Designing a nanobody against a tail protein

The target is a tail protein, or possibly one domain of it. Its site is mostly helical. One stretch runs from E110 to K129, with acidic residues at one end, glycines and hydrophobic residues along the middle, and lysines toward the other end. Further patches lie around F25, E51 to Y55, and E74 to T86, the last including loop residues.

Target sequence: MLMTNKIPKDQLIAVAESFAGVSRFADACYRYYYYHDQASRDYLLSSLAVEFAEYLTKIPTKHHQPIINTALIEISYPQKNLSRSTFCAKERACCMGISRRQYYNLHAGEAIDNIIGNITGIAKVVAGKVREQLGINLKLGY

Starting nanobody sequence: QVQLQESGGGLVQAGGSLRLSCAASGSNVPHGPMGWYRQAPGKQREFVAISSGRNKFYAGSVKGRFTISRDNAKNTVYLQMNSLEPEDTAVYYCNVEAGRREYWGQGTQVTVSA

In silico complex, binder last:
Amino acid sequence: MLMTNKIPKDQLIAVAESFAGVSRFADACYRYYYYHDQASRDYLLSSLAVEFAEYLTKIPTKHHQPIINTALIEISYPQKNLSRSTFCAKERACCMGISRRQYYNLHAGEAIDNIIGNITGIAKVVAGKVREQLGINLKLGY
Amino acid sequence: QVQLQESGGGLVQAGGSLRLSCAASGSNVPHGPMGWYRQAPGKQREFVAISSGRNKFYAGSVKGRFTISRDNAKNTVYLQMNSLEPEDTAVYYCNVEAGRREYWGQGTQVTVSA
Repeated sequence: MLMTNKIPKDQLIAVAESFAGVSRFADACYRYYYYHDQASRDYLLSSLAVEFAEYLTKIPTKHHQPIINTALIEISYPQKNLSRSTFCAKERACCMGISRRQYYNLHAGEAIDNIIGNITGIAKVVAGKVREQLGINLKLGY
Repeated sequence: QVQLQESGGGLVQAGGSLRLSCAASGSNVPHGPMGWYRQAPGKQREFVAISSGRNKFYAGSVKGRFTISRDNAKNTVYLQMNSLEPEDTAVYYCNVEAGRREYWGQGTQVTVSA
């Protein structure tokens, strides 16, 4: 993605709060990724059965919440501008409360990567739409 | 290790259609969101469409004209572009995200003549 966002944080928050009409899931991705909004975090955790189901199909249900939670923790970590910023298997397994062996046996890494990519990709798209709307509002004088 | 290969670009008259394809290949093919960006000469790369799980998103300028679809079995994403306009002229890039990593294709040229 070309560029860090130049729009002041308070304008981004204000526009996001008025961003009615995008799906609740997309809004939660945006608010959590950029602002660590707690309600959005709770919504993402509750989205298992619908939004994340395809990433969890082969994983026992008892591990679904730990996987989502682990993905959310990794997203919140301030390393996103490094060339890659991925927790290692040991860190992820620890977050899930399981052994490294079990982490590999479950293929948990793929699930976590897919969920992170899903949330991150959607958040960036929503940020682009917010920026576009701000440009339209300035052009119209409102 | 992951390679993204775009195809389907070309020259088309205004009002025409093209279908772009992007196939992911390699030994560790990501299953994250796949999407399309474009860059016109002298402009910054801009978002076009993304398919992420059951969600699809479009740039406002292409909504209603472009349709993204995905074949998960082939790790391929498609962009059906209808009612093309000269302003759609750009290099179109495929993108996939997995974890906090991004993968990009080499791009395919789309040129729409008046």

Numbering is sequential along each chain and follows no antibody scheme. All structures here are computed, and each effect on binding comes from a calculation on the interface rather than an experiment. Each round is compared with the baseline, the best design so far.

Round 1 makes G99→N in the nanobody's CDR3, and the predicted effect is negative. Glycine forms a backbone-to-backbone hydrogen bond with target D113. Asparagine gives this up, bonding through its backbone to target Q79 and resting on S85. New hydrogen bonds elsewhere do not compensate, so glycine's flexibility may be what seats this loop.

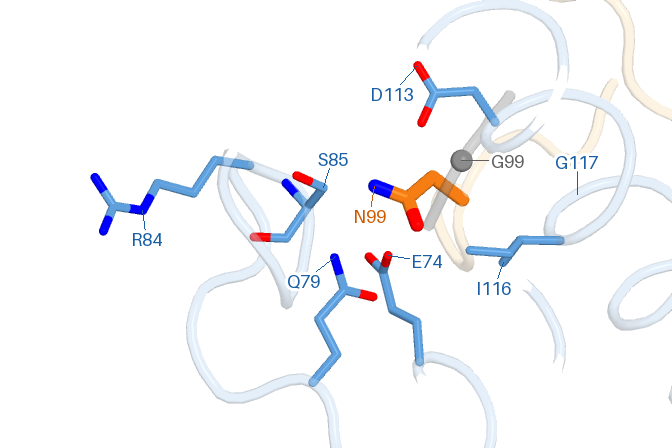
G99→N near target Q79, S85 and D113, with the old side chain gray, the new one orange and target residues blue. Only one of the repeated predictions is pictured each time, with dashes for its possible hydrogen bonds; the discussion ignores those that don't recur across predictions.

Round 2 tries N55→F in CDR2, and predicted binding stays about the same. A hydrogen bond to target E51 is traded for packing against F25, A26 and I122. Binder F57 meanwhile loses contact with the latter two, suggesting that one ring merely takes over from another.

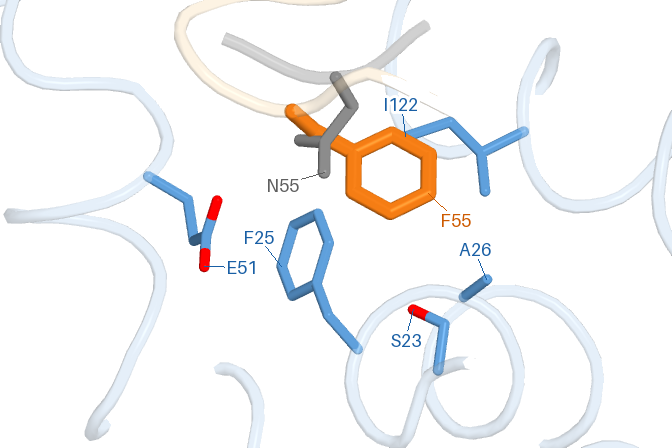
N55→F beside target F25, A26, E51 and I122.

In round 3, A98→F in CDR3 is predicted to strengthen binding greatly. Alanine only grazes target D113, whereas phenylalanine lies against D113 and N114, and binder E97 gains packing on target K124. The broad ring probably covers helix surface that a methyl group cannot reach. This design becomes the baseline.

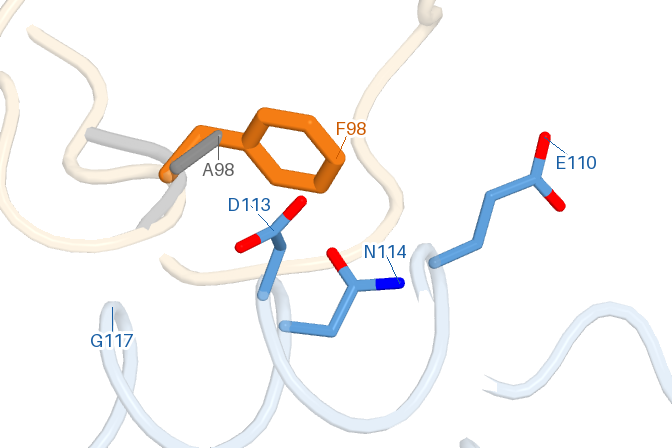
A98→F beside target D113 and N114.

Round 4 introduces G53→I in CDR2, leaving the modelled interaction essentially unchanged. A backbone hydrogen bond to target Y55 gives way to packing on target E54 and Y55. Binder S52 loses its hold on target N118 and I122, which may cancel the gain. Glycine stays.

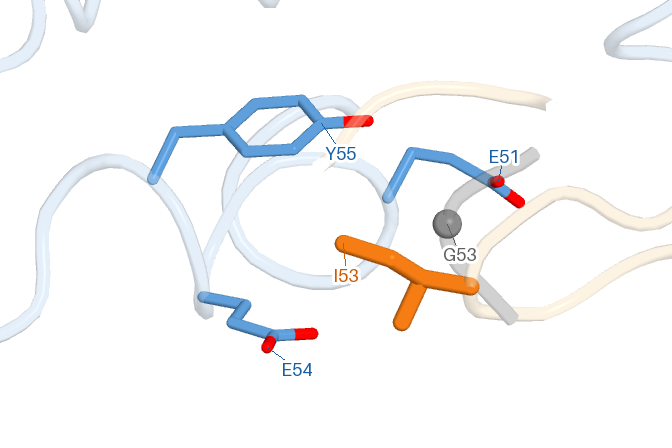
G53→I beside target E51, E54 and Y55.

Round 5 combines S52→E in CDR2 with E97→A/F98→W in CDR3, and is predicted to weaken binding severely. The original residues supply a hydrogen bond to target N118, a salt bridge to K124 and packing on D113 and N114. The variant cannot be placed reliably on the target, so its contacts cannot tell us which substitution is responsible.

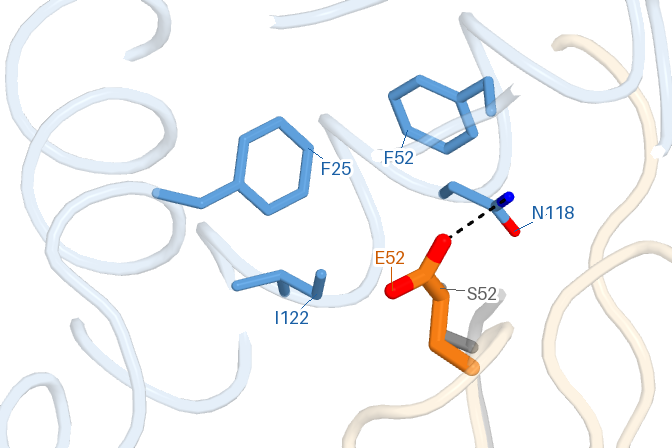
S52→E with target F25, F52, N118 and I122.

Round 6 changes all three CDRs with P33→K/I50→T/R101→G, and underperforms in silico. Lysine shifts the contact at position 33 from target G117 and N118 to N118 and G121. The smaller threonine keeps target V125 but loses G121, and glycine drops a faint contact with S85. Thinner packing is a possible cause, though no substitution is isolated.

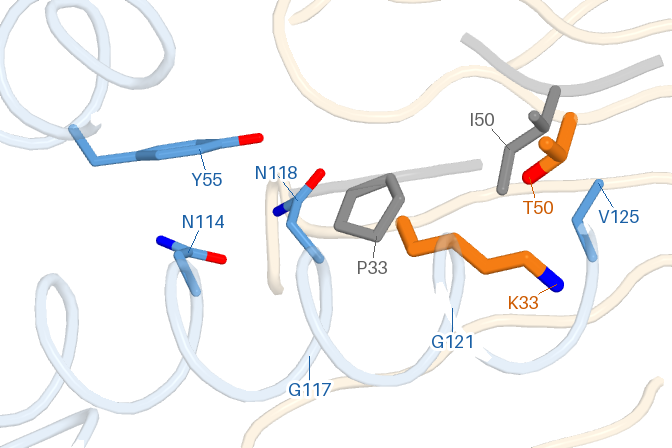
P33→K/I50→T near target G117, N118, G121 and V125.

Round 7 pairs G32→Q in CDR1 with R101→Y in CDR3, and the predicted effect is neutral. Glutamine loses glycine's backbone hydrogen bond to target N114. Tyrosine settles against target R84 and T86, where arginine only brushed S85. The loss and gain may balance, and neither substitution is kept.

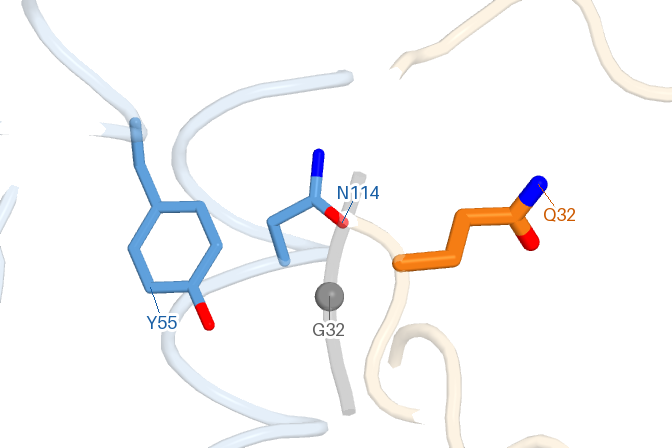
G32→Q beside target Y55 and N114.

With R100→K in CDR3, round 8 is predicted to diminish binding. Arginine hydrogen bonds to the target backbone at E74 and Y77, and also to Q79. Lysine keeps the E74 bond and packs on E74, I75 and S85. The charge is the same, so in this baseline the guanidinium group's wider hydrogen bonding seems to matter.

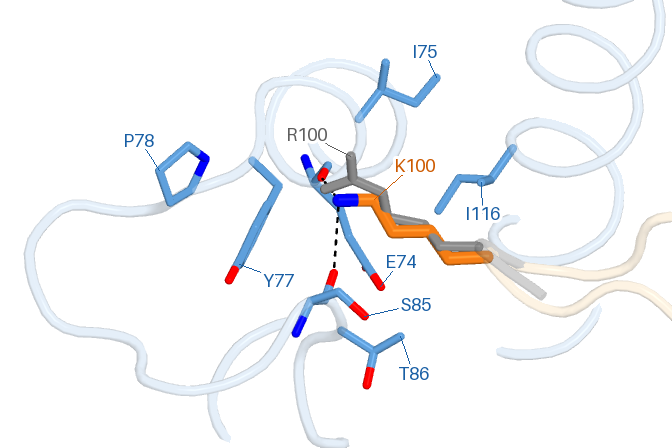
R100→K among target E74, I75, Y77 and S85.

Round 9 makes S52→T/F98→I, in CDR2 and CDR3, and the modelled interaction gets much weaker. Threonine packs on target N118 and I122 but lacks serine's hydrogen bond. Isoleucine hardly reaches target D113, suggesting that a branched hydrophobic group is a poor stand-in for the flat ring. Binder R54 also loses a salt bridge to target E51.

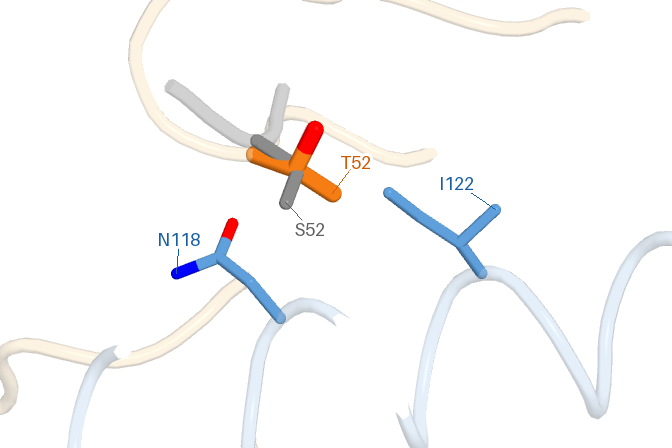
S52→T beside target N118 and I122.

Round 10 brings P33→A in CDR1 and E97→L/F98→A in CDR3, with a negative predicted effect. Both alanines make only glancing contact where proline and phenylalanine packed on the helix. Leucine rests on target G117 and T120 but cannot form the salt bridge to K124. Losing the ring alone could explain the result, given round 3.

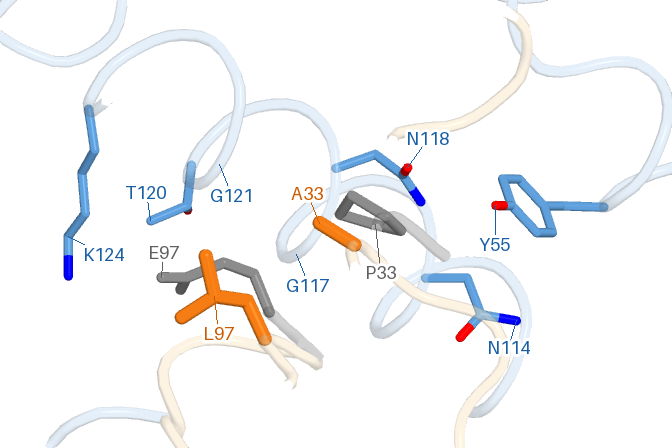
P33→A/E97→L near target G117, N118, T120 and K124.

In round 11, N55→L/R100→S, in CDR2 and CDR3, is predicted to weaken binding. Leucine exchanges the hydrogen bond to target E51 for packing on F25. Serine merely skims target E74 and Q79, and appears too short to reproduce arginine's hydrogen bonds. That is the likelier cause, since a similar exchange at position 55 was neutral earlier.

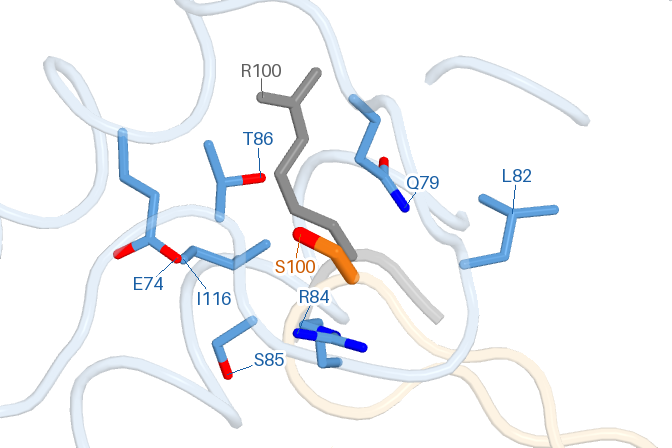
R100→S near target E74, Q79, R84 and T86.

Round 12 places I50→R/N55→F in CDR2 and outperforms the baseline in silico. Arginine packs on target G121 and V125, as isoleucine did, presumably through its aliphatic stem. Phenylalanine replaces the hydrogen bond to target E51 with packing on F25 and E51, and binder F57 gains V125. N55→F alone was neutral on an earlier baseline, so arginine or the combination may be responsible. Both are carried forward.

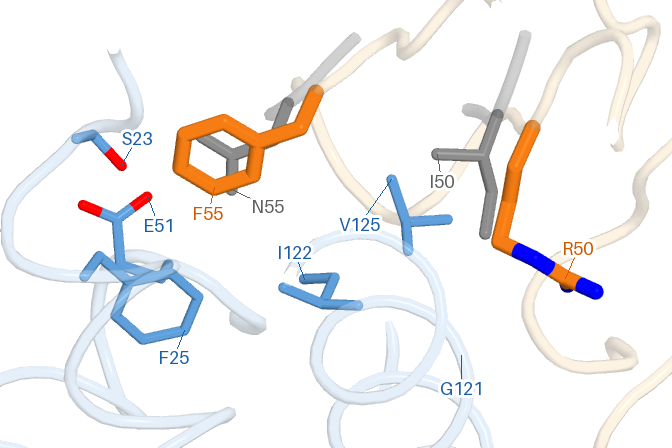
I50→R/N55→F near target F25, E51, G121 and V125.

Round 13 combines H31→F/P33→A in CDR1 with R100→K in CDR3, and is predicted to boost binding. Position 31 remains in faint contact with target N114, and alanine rests on N118 as proline did. Lysine bonds to the target backbone at E74 and S85, rather than E74 and Y77, and packs on I75 and T86 as well. Its contrast with round 8 suggests dependence on context, but the contacts do not settle the credit. All three substitutions enter the baseline.

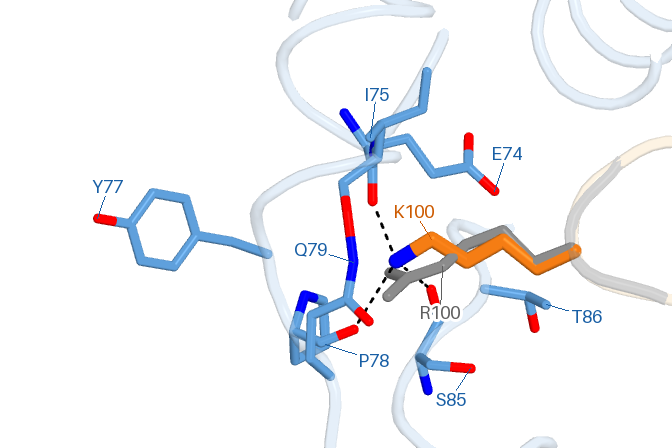
R100→K among target E74, I75, Y77, S85 and T86.

Round 14 puts F98→N/K100→N into CDR3, and the predicted effect is strongly negative. N98 touches target D113 but no longer N114. N100 keeps the bond to the target's S85 backbone, losing the E74 bond and lysine's packing. Short amides probably cover too little of either patch.

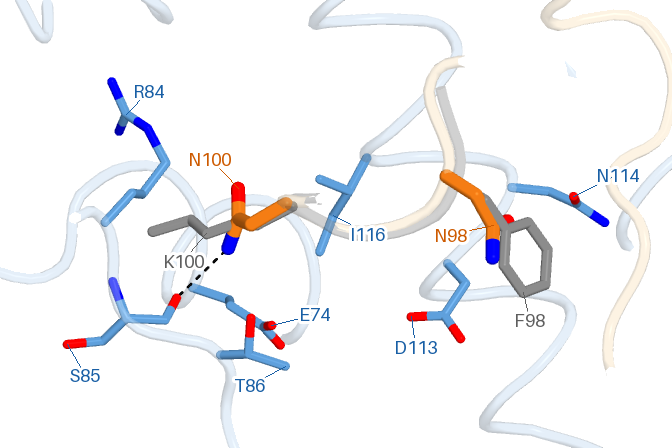
F98→N/K100→N near target E74, S85, D113 and N114.

For round 15, N28→H in CDR1 joins S52→Y in CDR2, and the modelled interaction becomes far weaker. Histidine reaches target K58, H107 and E110 from a previously unengaged position, while tyrosine adds G121 to serine's contacts with N118 and I122. However, binder A33, F47 and R50 each lose packing on the helix. The bulky tyrosine may be pushing its neighbours away.

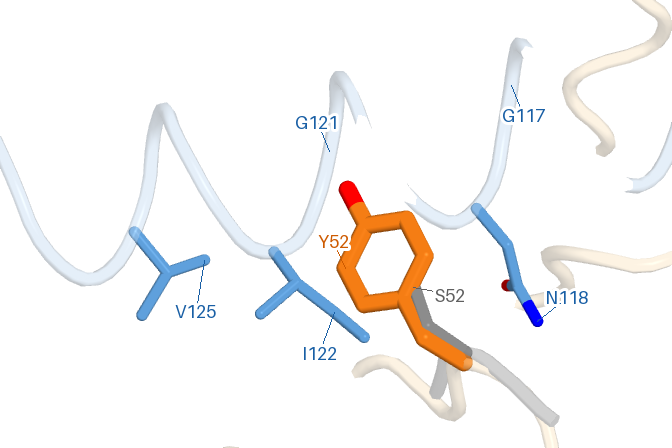
S52→Y beside target N118, G121, I122 and V125.

Round 16 tests P30→N/A33→V in CDR1 with E102→G in CDR3, and underperforms badly in silico. Asparagine preserves the backbone hydrogen bond to target N114, and valine adds G117 to alanine's contact with N118. Glycine removes a salt bridge to target K124, and the nanobody shifts position. The lost charge pair is a plausible cause, although the CDR1 changes could contribute.

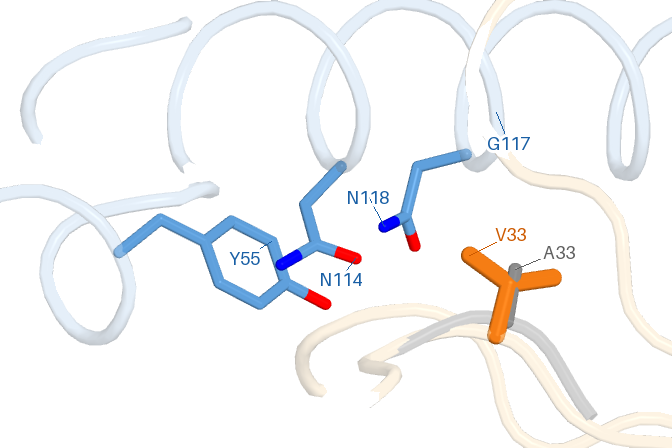
A33→V beside target N114, G117 and N118.

In round 17, E97→D/F98→S in CDR3 is predicted to diminish binding sharply. Aspartate retains the salt bridge to target K124 but loses packing on G117, and serine scarcely touches the helix. Backbone bonds from binder P30 to target N114 and binder G99 to target D113 also disappear, so the larger side chains may help position both loops.

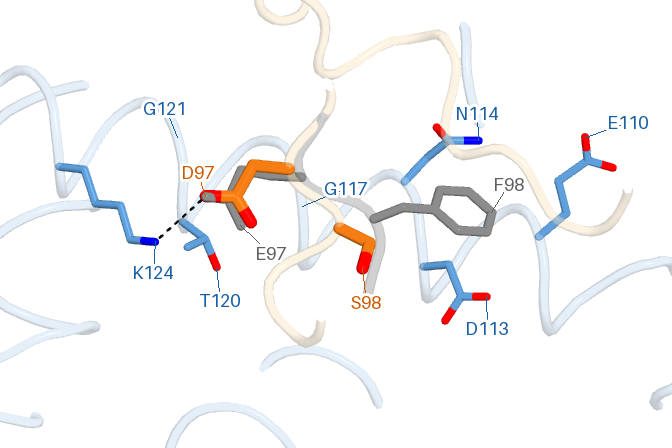
E97→D/F98→S near target D113, N114, G117 and K124.

Round 18 applies A33→P/K100→R, in CDR1 and CDR3, and the modelled interaction gets weaker. Proline adds contact with target G117, while arginine bonds to the Y77 backbone but gives up S85 and T86. Binder G32 loses its bond to target N114, and binder S52 its packing on N118. With F31 present, the alanine and lysine pair is thus favored, though their separate contributions remain unknown.

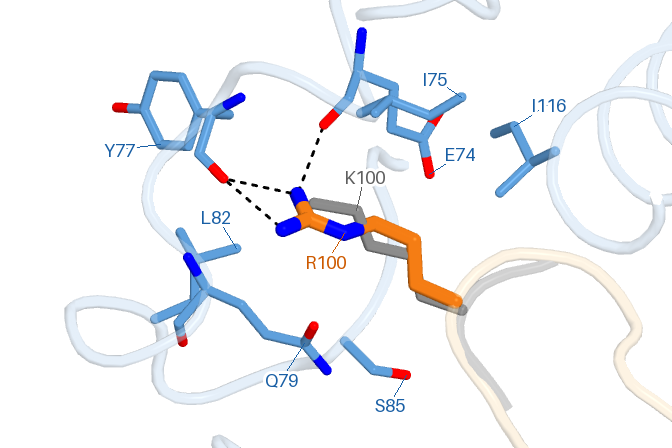
K100→R among target E74, I75, Y77 and S85.

The best design overall comes from round 13. It carries H31→F/P33→A/I50→R/N55→F/A98→F/R100→K and is predicted to bind far more strongly than the starting nanobody, with a confidently modelled interface.

Final nanobody sequence: QVQLQESGGGLVQAGGSLRLSCAASGSNVPFGAMGWYRQAPGKQREFVARSSGRFKFYAGSVKGRFTISRDNAKNTVYLQMNSLEPEDTAVYYCNVEFGKREYWGQGTQVTVSA

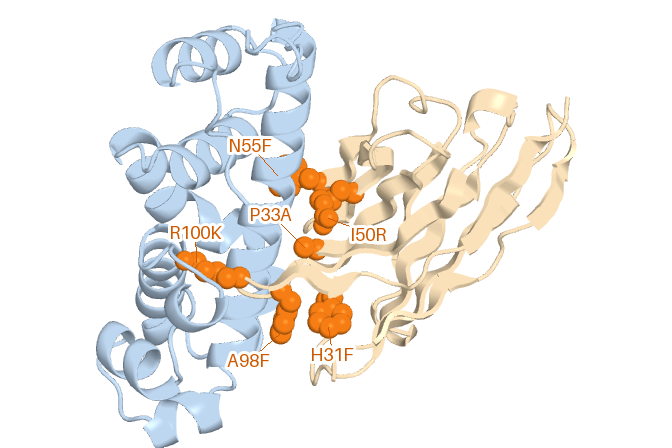
The whole final complex, with the target pale blue, the binder pale orange and side chains that differ from the start as orange spheres.

The predictions favor a binder that lies closely along the target helix from E110 to K129. The clearest preference is phenylalanine at binder position 98, over target D113 and N114, beside a glycine at 99 that bonds to the D113 backbone. The favored design also has glutamates at 97 and 102 pairing with target K124. Binder F47, R50, F55 and F57 cover the surface formed by target F25, A26, G121, I122 and V125. Position 100 appears to need a long, positive side chain that reaches backbone carbonyls around target E74, with lysine favored in the company of A33.

The predictions also favor keeping small residues, alanine at binder position 33 and serine at 52, against target N118. They argue against enlarging 52, replacing the ring at 98, placing a short polar residue at 100, or removing either acidic partner of target K124. Most of these warnings come from combined substitutions, so they are less certain than the gain from F98.